# Interface edits in a minibinder against a bacterial DUF4258 domain-containing protein

Target, a bacterial DUF4258 domain-containing protein: MQIIWRKHVQIRMMERMISREAILTTLRQGEIINEYPDDTPCPSRLLLHWVNGQPLHVVAATCQETTVIITAYYPDPAMWDSDFRRKRK

Starting minibinder, 67 residues: MKKINFTKEELRELFKSKEMRKFLKKNYGMSDKRADDLFEAFYFSKSAEELNLEFSDILEDFLEALQ

Backbone model:
Amino acid sequence: MQIIWRKHVQIRMMERMISREAILTTLRQGEIINEYPDDTPCPSRLLLHWVNGQPLHVVAATCQETTVIITAYYPDPAMWDSDFRRKRK
Amino acid sequence: MKKINFTKEELRELFKSKEMRKFLKKNYGMSDKRADDLFEAFYFSKSAEELNLEFSDILEDFLEALQ
């Protein structure tokens, strides 16, 4: 499987102190909590995984053998329910 | 390139604009659903300064494309 790291996600990783390992673990073990079938060229998904006791959200698209890491962030507890799967209100 | 400094209301209107949505689809492959979700994940809990930083690369790319 080939992984493509968008320039924007690399900048976000530096700004937010998100490691490559955390994102890769999320791709392998994360739960799909949202899907975006109309994204192009391929559908993307929002994934959730817990890294060192912190929730991590990763948006990625998978086109057959290629996965594109679109963005990543630590979800704000003010905007997400306690399980970080659904937005508050 | 100068510091991007939109108000929260300007950001909300910009992110809903036809021009921004077309730009996001074309350049990021981002559907309207994902654009709504992305903006909503940050908008209500962040200050204008924080939002300008959060979306700085999208905003910078969008403004550059208008030139």

The site on the target includes a helical patch (His8, Arg12, Glu15, Arg16), a strand surface (Asn34, Glu35, Tyr36, Ile70, Tyr73), an acidic loop (Asp38 to Thr40) and further loop residues (Asp76, Met79, Lys87). The binder meets it with helices 3 and 4 and adjoining loops.

None of these binders has been made or assayed, so all structures and binding effects are predictions. Each round edits the parent, the best design so far, and is compared with it.

## Round 1: K25L, L53H, S56D, F62Y

Together, K25L, L53H, S56D and F62Y are predicted to strengthen binding. Binder Leu53 and Ser56 have no persistent partners, whereas His53 hydrogen-bonds to target Glu15 and, through its backbone, to Arg12, and Asp56 forms a salt bridge with that arginine. Binder Leu25 only grazes the acidic loop, and Tyr62 makes no lasting contact. The new polar pairs plausibly explain the gain, although no edit is isolated. All four are carried forward.

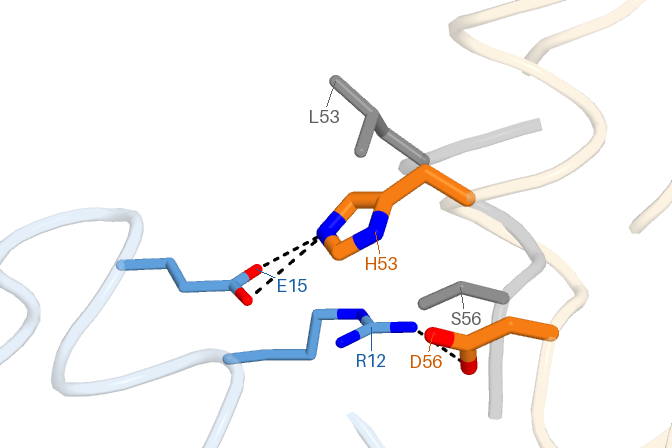
L53H and S56D beside target Arg12 and Glu15, with old side chains in gray, new ones in orange and target residues in blue. Throughout, dashed lines are the polar contacts of just the one model drawn; the discussion ignores those that don't recur across predictions.

## Round 2: A41R, E54K

A41R with E54K gives a predicted loss. In the parent, binder Glu54 forms a salt bridge with target Arg16, and Ala41 lightly brushes target Tyr73, Met79 and Lys87. The variant cannot be placed reliably, but both edits would bring positive charge near basic target residues, which suggests repulsion. The parent is retained.

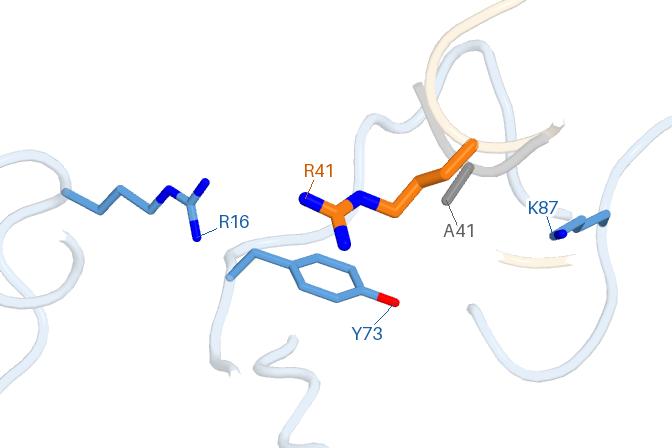
A41R with target Arg16, Tyr73 and Lys87.

## Round 3: L25V, S31T, F44V, E54D

Predicted binding is much weaker with L25V, S31T, F44V and E54D. The parent's Ser31 lies against target Asp38 and Asp39 and hydrogen-bonds to the latter, while its Phe44 rests on target Met79. A branched threonine may crowd the loop, and a shorter aspartate may reach target Arg16 poorly. Without a dependable model of the variant complex, both ideas remain inferences. The edits are dropped.

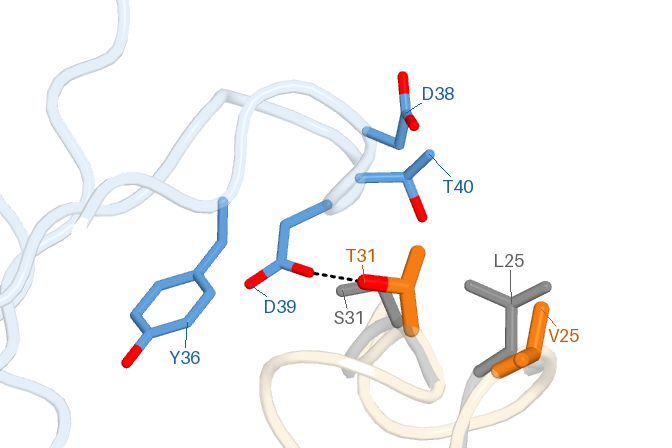
S31T and L25V with target Tyr36, Asp38, Asp39 and Thr40.

## Round 4: G29T, S31Y

G29T and S31Y are predicted to destabilize the complex severely. Binder Gly29 shares a main-chain hydrogen bond with target Thr40, next to the contacts of binder Ser31, and the variant has no well-defined binding mode. Glycine permits backbone angles that threonine disfavors, and tyrosine needs far more room than serine, so either edit could distort this pairing of loops. Neither is kept.

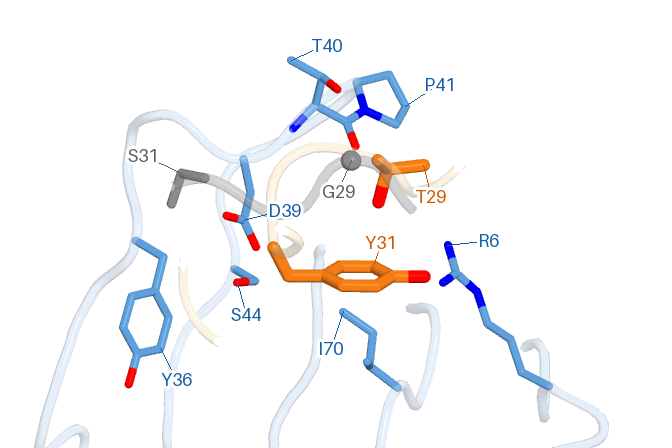
S31Y and G29T overlaid on the parent's pose, near target Tyr36, Asp39, Thr40 and Pro41.

## Round 5: M20F, F44P, E60R

M20F, F44P and E60R produce a predicted gain. Binder Pro44 sits against target Met79 as Phe44 does in the parent, so this contact does not require an aromatic ring. Binder positions 20 and 60 have no consistent target partner before or after. The contacts leave the gain unexplained, and the variant becomes the parent.

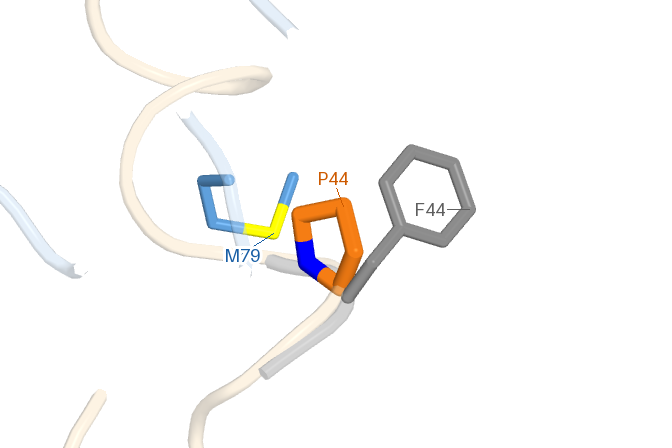
F44P beside target Met79.

## Round 6: M30A, R34V, A41Q, D57V

A large predicted loss follows M30A, R34V, A41Q and D57V. Binder Arg34 lies across target Tyr36, Asp39 and Ile70 and forms a salt bridge with Asp39, while binder Asp57 hydrogen-bonds to target His8. The parent's Met30 and Ala41 make only marginal contact. The variant's placement is uncertain, but valine can supply neither polar interaction, a likely source of the loss. The parent stands.

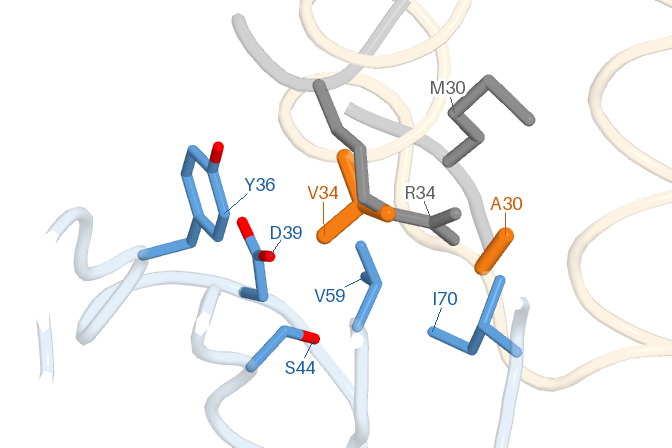
R34V and M30A with target Tyr36, Asp39 and Ile70.

## Round 7: M1G, E19K

With M1G and E19K, predicted binding is stronger. Binder position 1 is at the amino terminus and position 19 is in helix 2, and neither engages the target steadily in either design. The contacts offer no explanation, though an indirect effect of charge is possible. Both edits pass into the parent.

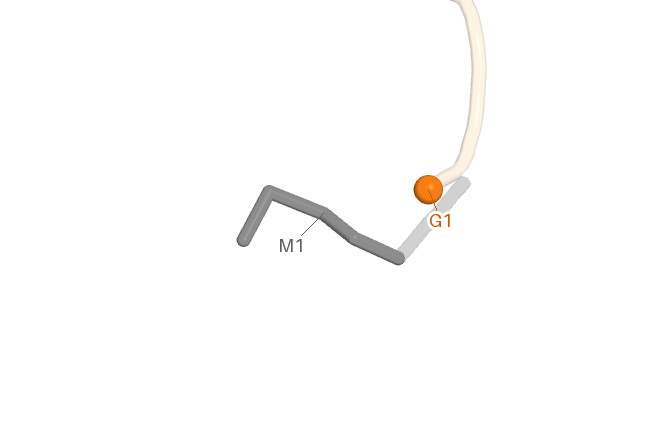
M1G, with no target residue near enough to be drawn.

## Round 8: K2I, L25K, D32K, H53Y

The set K2I, L25K, D32K and H53Y is predicted to weaken binding greatly. Binder Tyr53 keeps the histidine's hydrogen bonds and adds packing against target Arg12 and Glu15. Binder Lys25 gains a hydrogen bond to the backbone of target Asp38 and leans on Thr40, while binder positions 2 and 32 remain without regular partners. However, the unedited binder Glu54 loses its backbone hydrogen bond to target Arg12. Helix 4 may shift, but the contacts account poorly for so large a loss. The set is discarded.

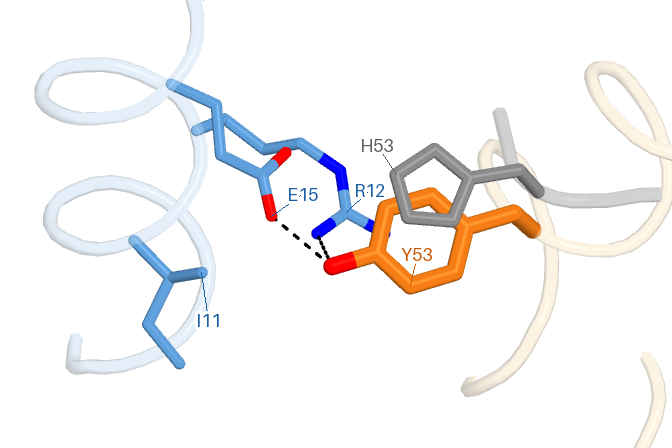
H53Y with target Ile11, Arg12 and Glu15.

## Round 9: I4L, Y28H, I58E

I4L, Y28H and I58E are predicted to stabilize the complex. None of these positions holds a target contact before or after, yet the interface changes elsewhere. Binder Leu25 gains a backbone hydrogen bond to target Thr40, and binder His53 adds hydrogen bonding and packing with target Arg12. The edits may let helices 2 and 4 settle more closely on the site. All three are adopted.

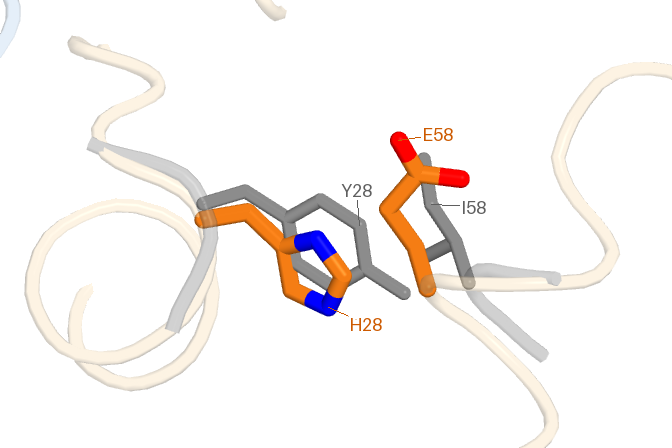
Y28H and I58E, with no target residue close enough to be shown.

## Round 10: D37E, F42V, H53D

Combining D37E, F42V and H53D brings a large predicted loss. Binder Glu37 still hydrogen-bonds to target Asn34 and Tyr36, but it loses the packing on Tyr36, and a backbone hydrogen bond replaces its salt bridge to Lys87. Binder Val42 lacks the phenylalanine's contact with target Tyr73, and Asp53 merely skims target Arg12. The links from binder Glu40 to target Lys87 and from binder Asp56 to target Arg12 also disappear. Erosion along both helices probably underlies the result, and the parent is unchanged.

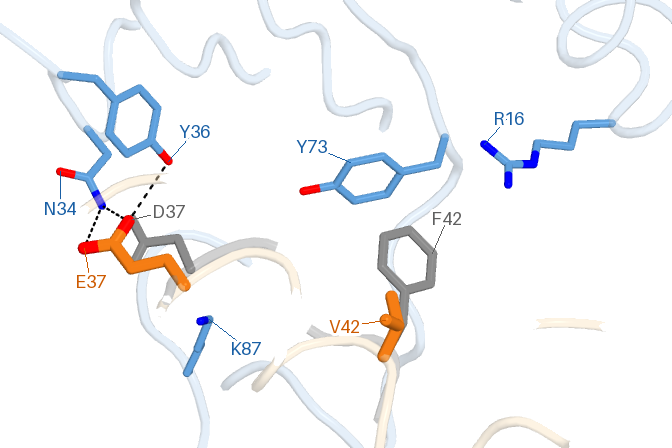
D37E and F42V with target Asn34, Tyr36, Tyr73 and Lys87.

## Round 11: R34E, D37L

Predicted binding is far weaker after R34E and D37L. The parent's Arg34 and Asp37 both touch target Tyr36 and pair with opposite charges on target Asp39 and Lys87, respectively. No trustworthy pose emerges for the variant. Binder Glu34 would presumably repel target Asp39, and leucine cannot reproduce the aspartate's polar bonds. The pair is not carried forward.

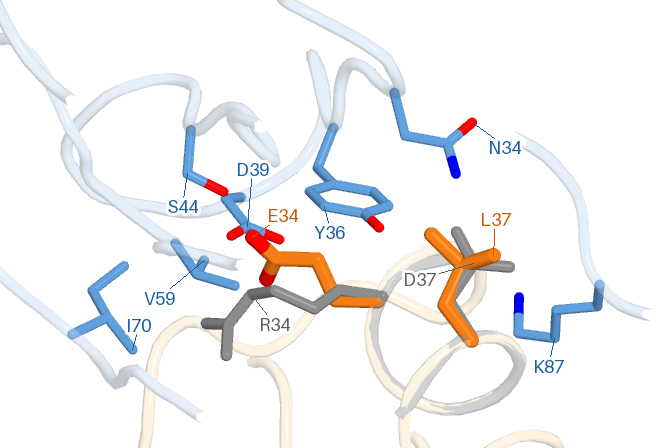
D37L and R34E superposed on the parent's pose, with target Asn34, Tyr36, Asp39 and Lys87.

## Round 12: K33A, R34Q, D37L

K33A, R34Q and D37L are predicted to weaken binding sharply. Binder Lys33 runs along target Tyr36 and hydrogen-bonds to the backbone of Glu35, contacts that alanine is probably too short to keep. The other edits remove the charges that pair with target Asp39 and Lys87. The variant's pose is unresolved, but the result suggests that neutralizing this face of helix 3 is costly even without charge reversal. The parent remains.

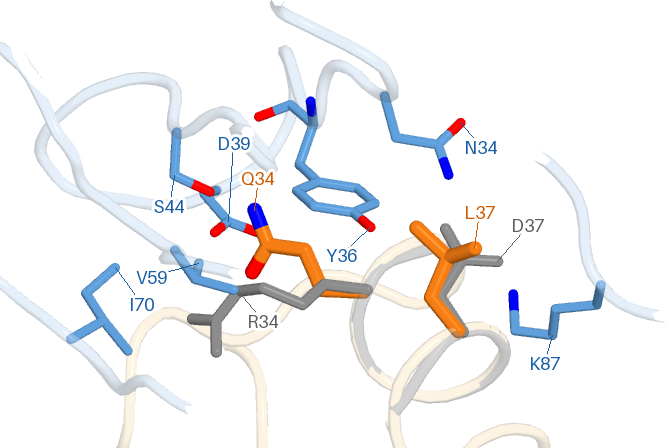
R34Q and D37L placed on the parent's pose, with target Asn34, Tyr36, Asp39 and Lys87.

## Round 13: L25K, H53L, D56S

The reversions L25K, H53L and D56S give a predicted loss. Binder Leu53 keeps only the backbone hydrogen bond to target Arg12 and no longer engages Glu15. Binder Ser56 offers that arginine a hydrogen bond in place of a salt bridge, and Lys25 lacks the backbone bond to target Thr40. Since binder Tyr62 stays, the result supports a contribution from the other round 1 edits as a group. The parent keeps them.

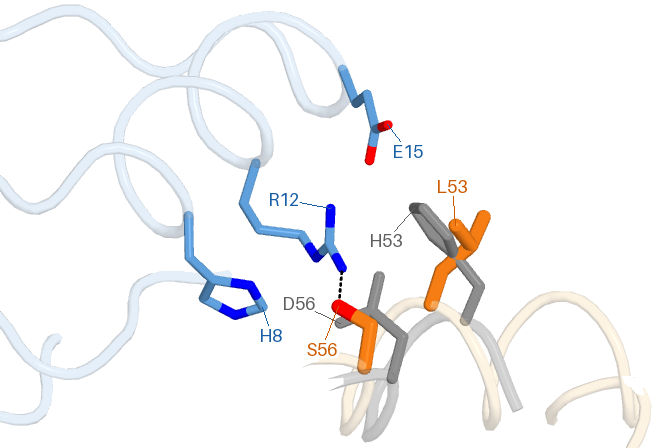
H53L and D56S with target His8, Arg12 and Glu15.

## Round 14: S31L, R34Y, L38I

S31L, R34Y and L38I are predicted to destabilize the complex greatly. In the parent, binder Ser31 and Arg34 converge on target Asp39, while Leu38 scarcely reaches target Tyr73. The variant's contacts cannot be assigned with confidence. Losing both the serine hydroxyl and the positive charge probably leaves target Asp39 poorly partnered. The edits are set aside.

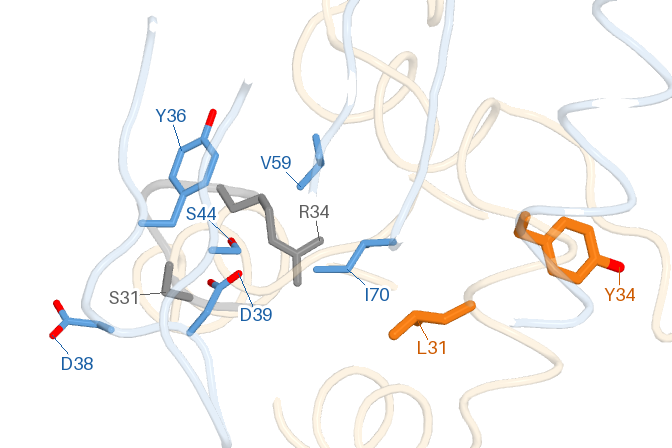
R34Y and S31L overlaid on the parent's pose, with target Tyr36, Asp38, Asp39 and Ile70.

## Round 15: S31N, K33W

With S31N and K33W, predicted binding is much weaker. These edits replace the binder serine that bonds to target Asp39 and the lysine that bonds to the backbone of target Glu35, and no reliable pose results. Asparagine is polar but may be too large for the loop, and rigid tryptophan is unlikely to mimic lysine's flexible reach. The parent is kept.

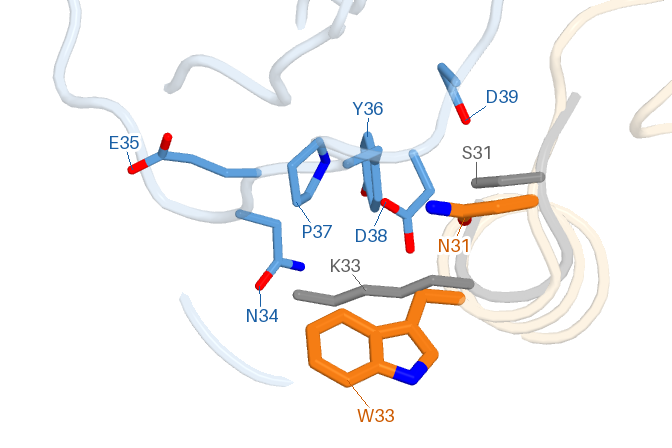
S31N and K33W with target Glu35, Tyr36, Asp38 and Asp39.

## Round 16: G29N, F42L, E54D

G29N, F42L and E54D lead to a large predicted loss. The parent's Gly29, Phe42 and Glu54 engage target Thr40, Tyr73 and Arg16, respectively, and the variant's position on the target is uncertain. Each substitution is chemically modest, but small mismatches in separate parts of the site may add up. None is retained.

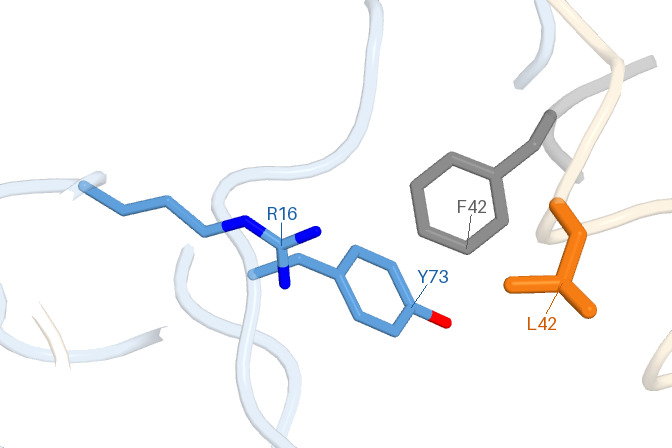
F42L superposed on the parent's pose, with target Arg16 and Tyr73.

## The final design

The best design is the round 9 variant, which carries M1G, I4L, E19K, M20F, K25L, Y28H, F44P, L53H, S56D, I58E, E60R and F62Y. Its predicted binding is far stronger than that of the starting design, and its interface is modelled with confidence.

Final sequence: GKKLNFTKEELRELFKSKKFRKFLLKNHGMSDKRADDLFEAFYPSKSAEELNHEFDDELRDYLEALQ

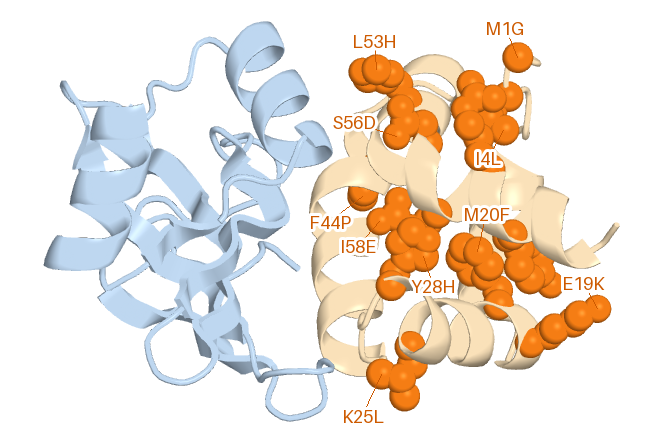
The final complex, with the target in pale blue, the binder in pale orange and side chains that differ from the start as orange spheres.

## What the target wants from a binder

At the target's acidic loop and strands, the predictions favor small loop residues followed by a charged helix face. Binder Gly29 pairs with the backbone of target Thr40, and binder Ser31 and Arg34 hold target Asp39. Binder Lys33, Arg34 and Asp37 surround target Tyr36, with the aspartate also bonding to target Asn34 and Lys87. Further along helix 3, the favored design has an aromatic ring at position 42 for target Tyr73, proline or phenylalanine at 44 for Met79, and a serine at 45, never varied, for Asp76.

At the target's helical patch, the predictions favor histidine at binder position 53, bridging target Arg12 and Glu15. Acidic side chains at binder positions 54, 56 and 57 meet target Arg16, Arg12 and His8, respectively.

The predictions disfavor variants that enlarge binder positions 29 or 31, remove the charges at 33, 34 or 37, shrink Phe42, replace His53, or shorten Glu54 or reverse its charge. Every round combines edits, so these preferences are inferred from groups of changes. Added contacts do not guarantee a predicted gain, and edits outside the interface can bring one when the central contacts are preserved.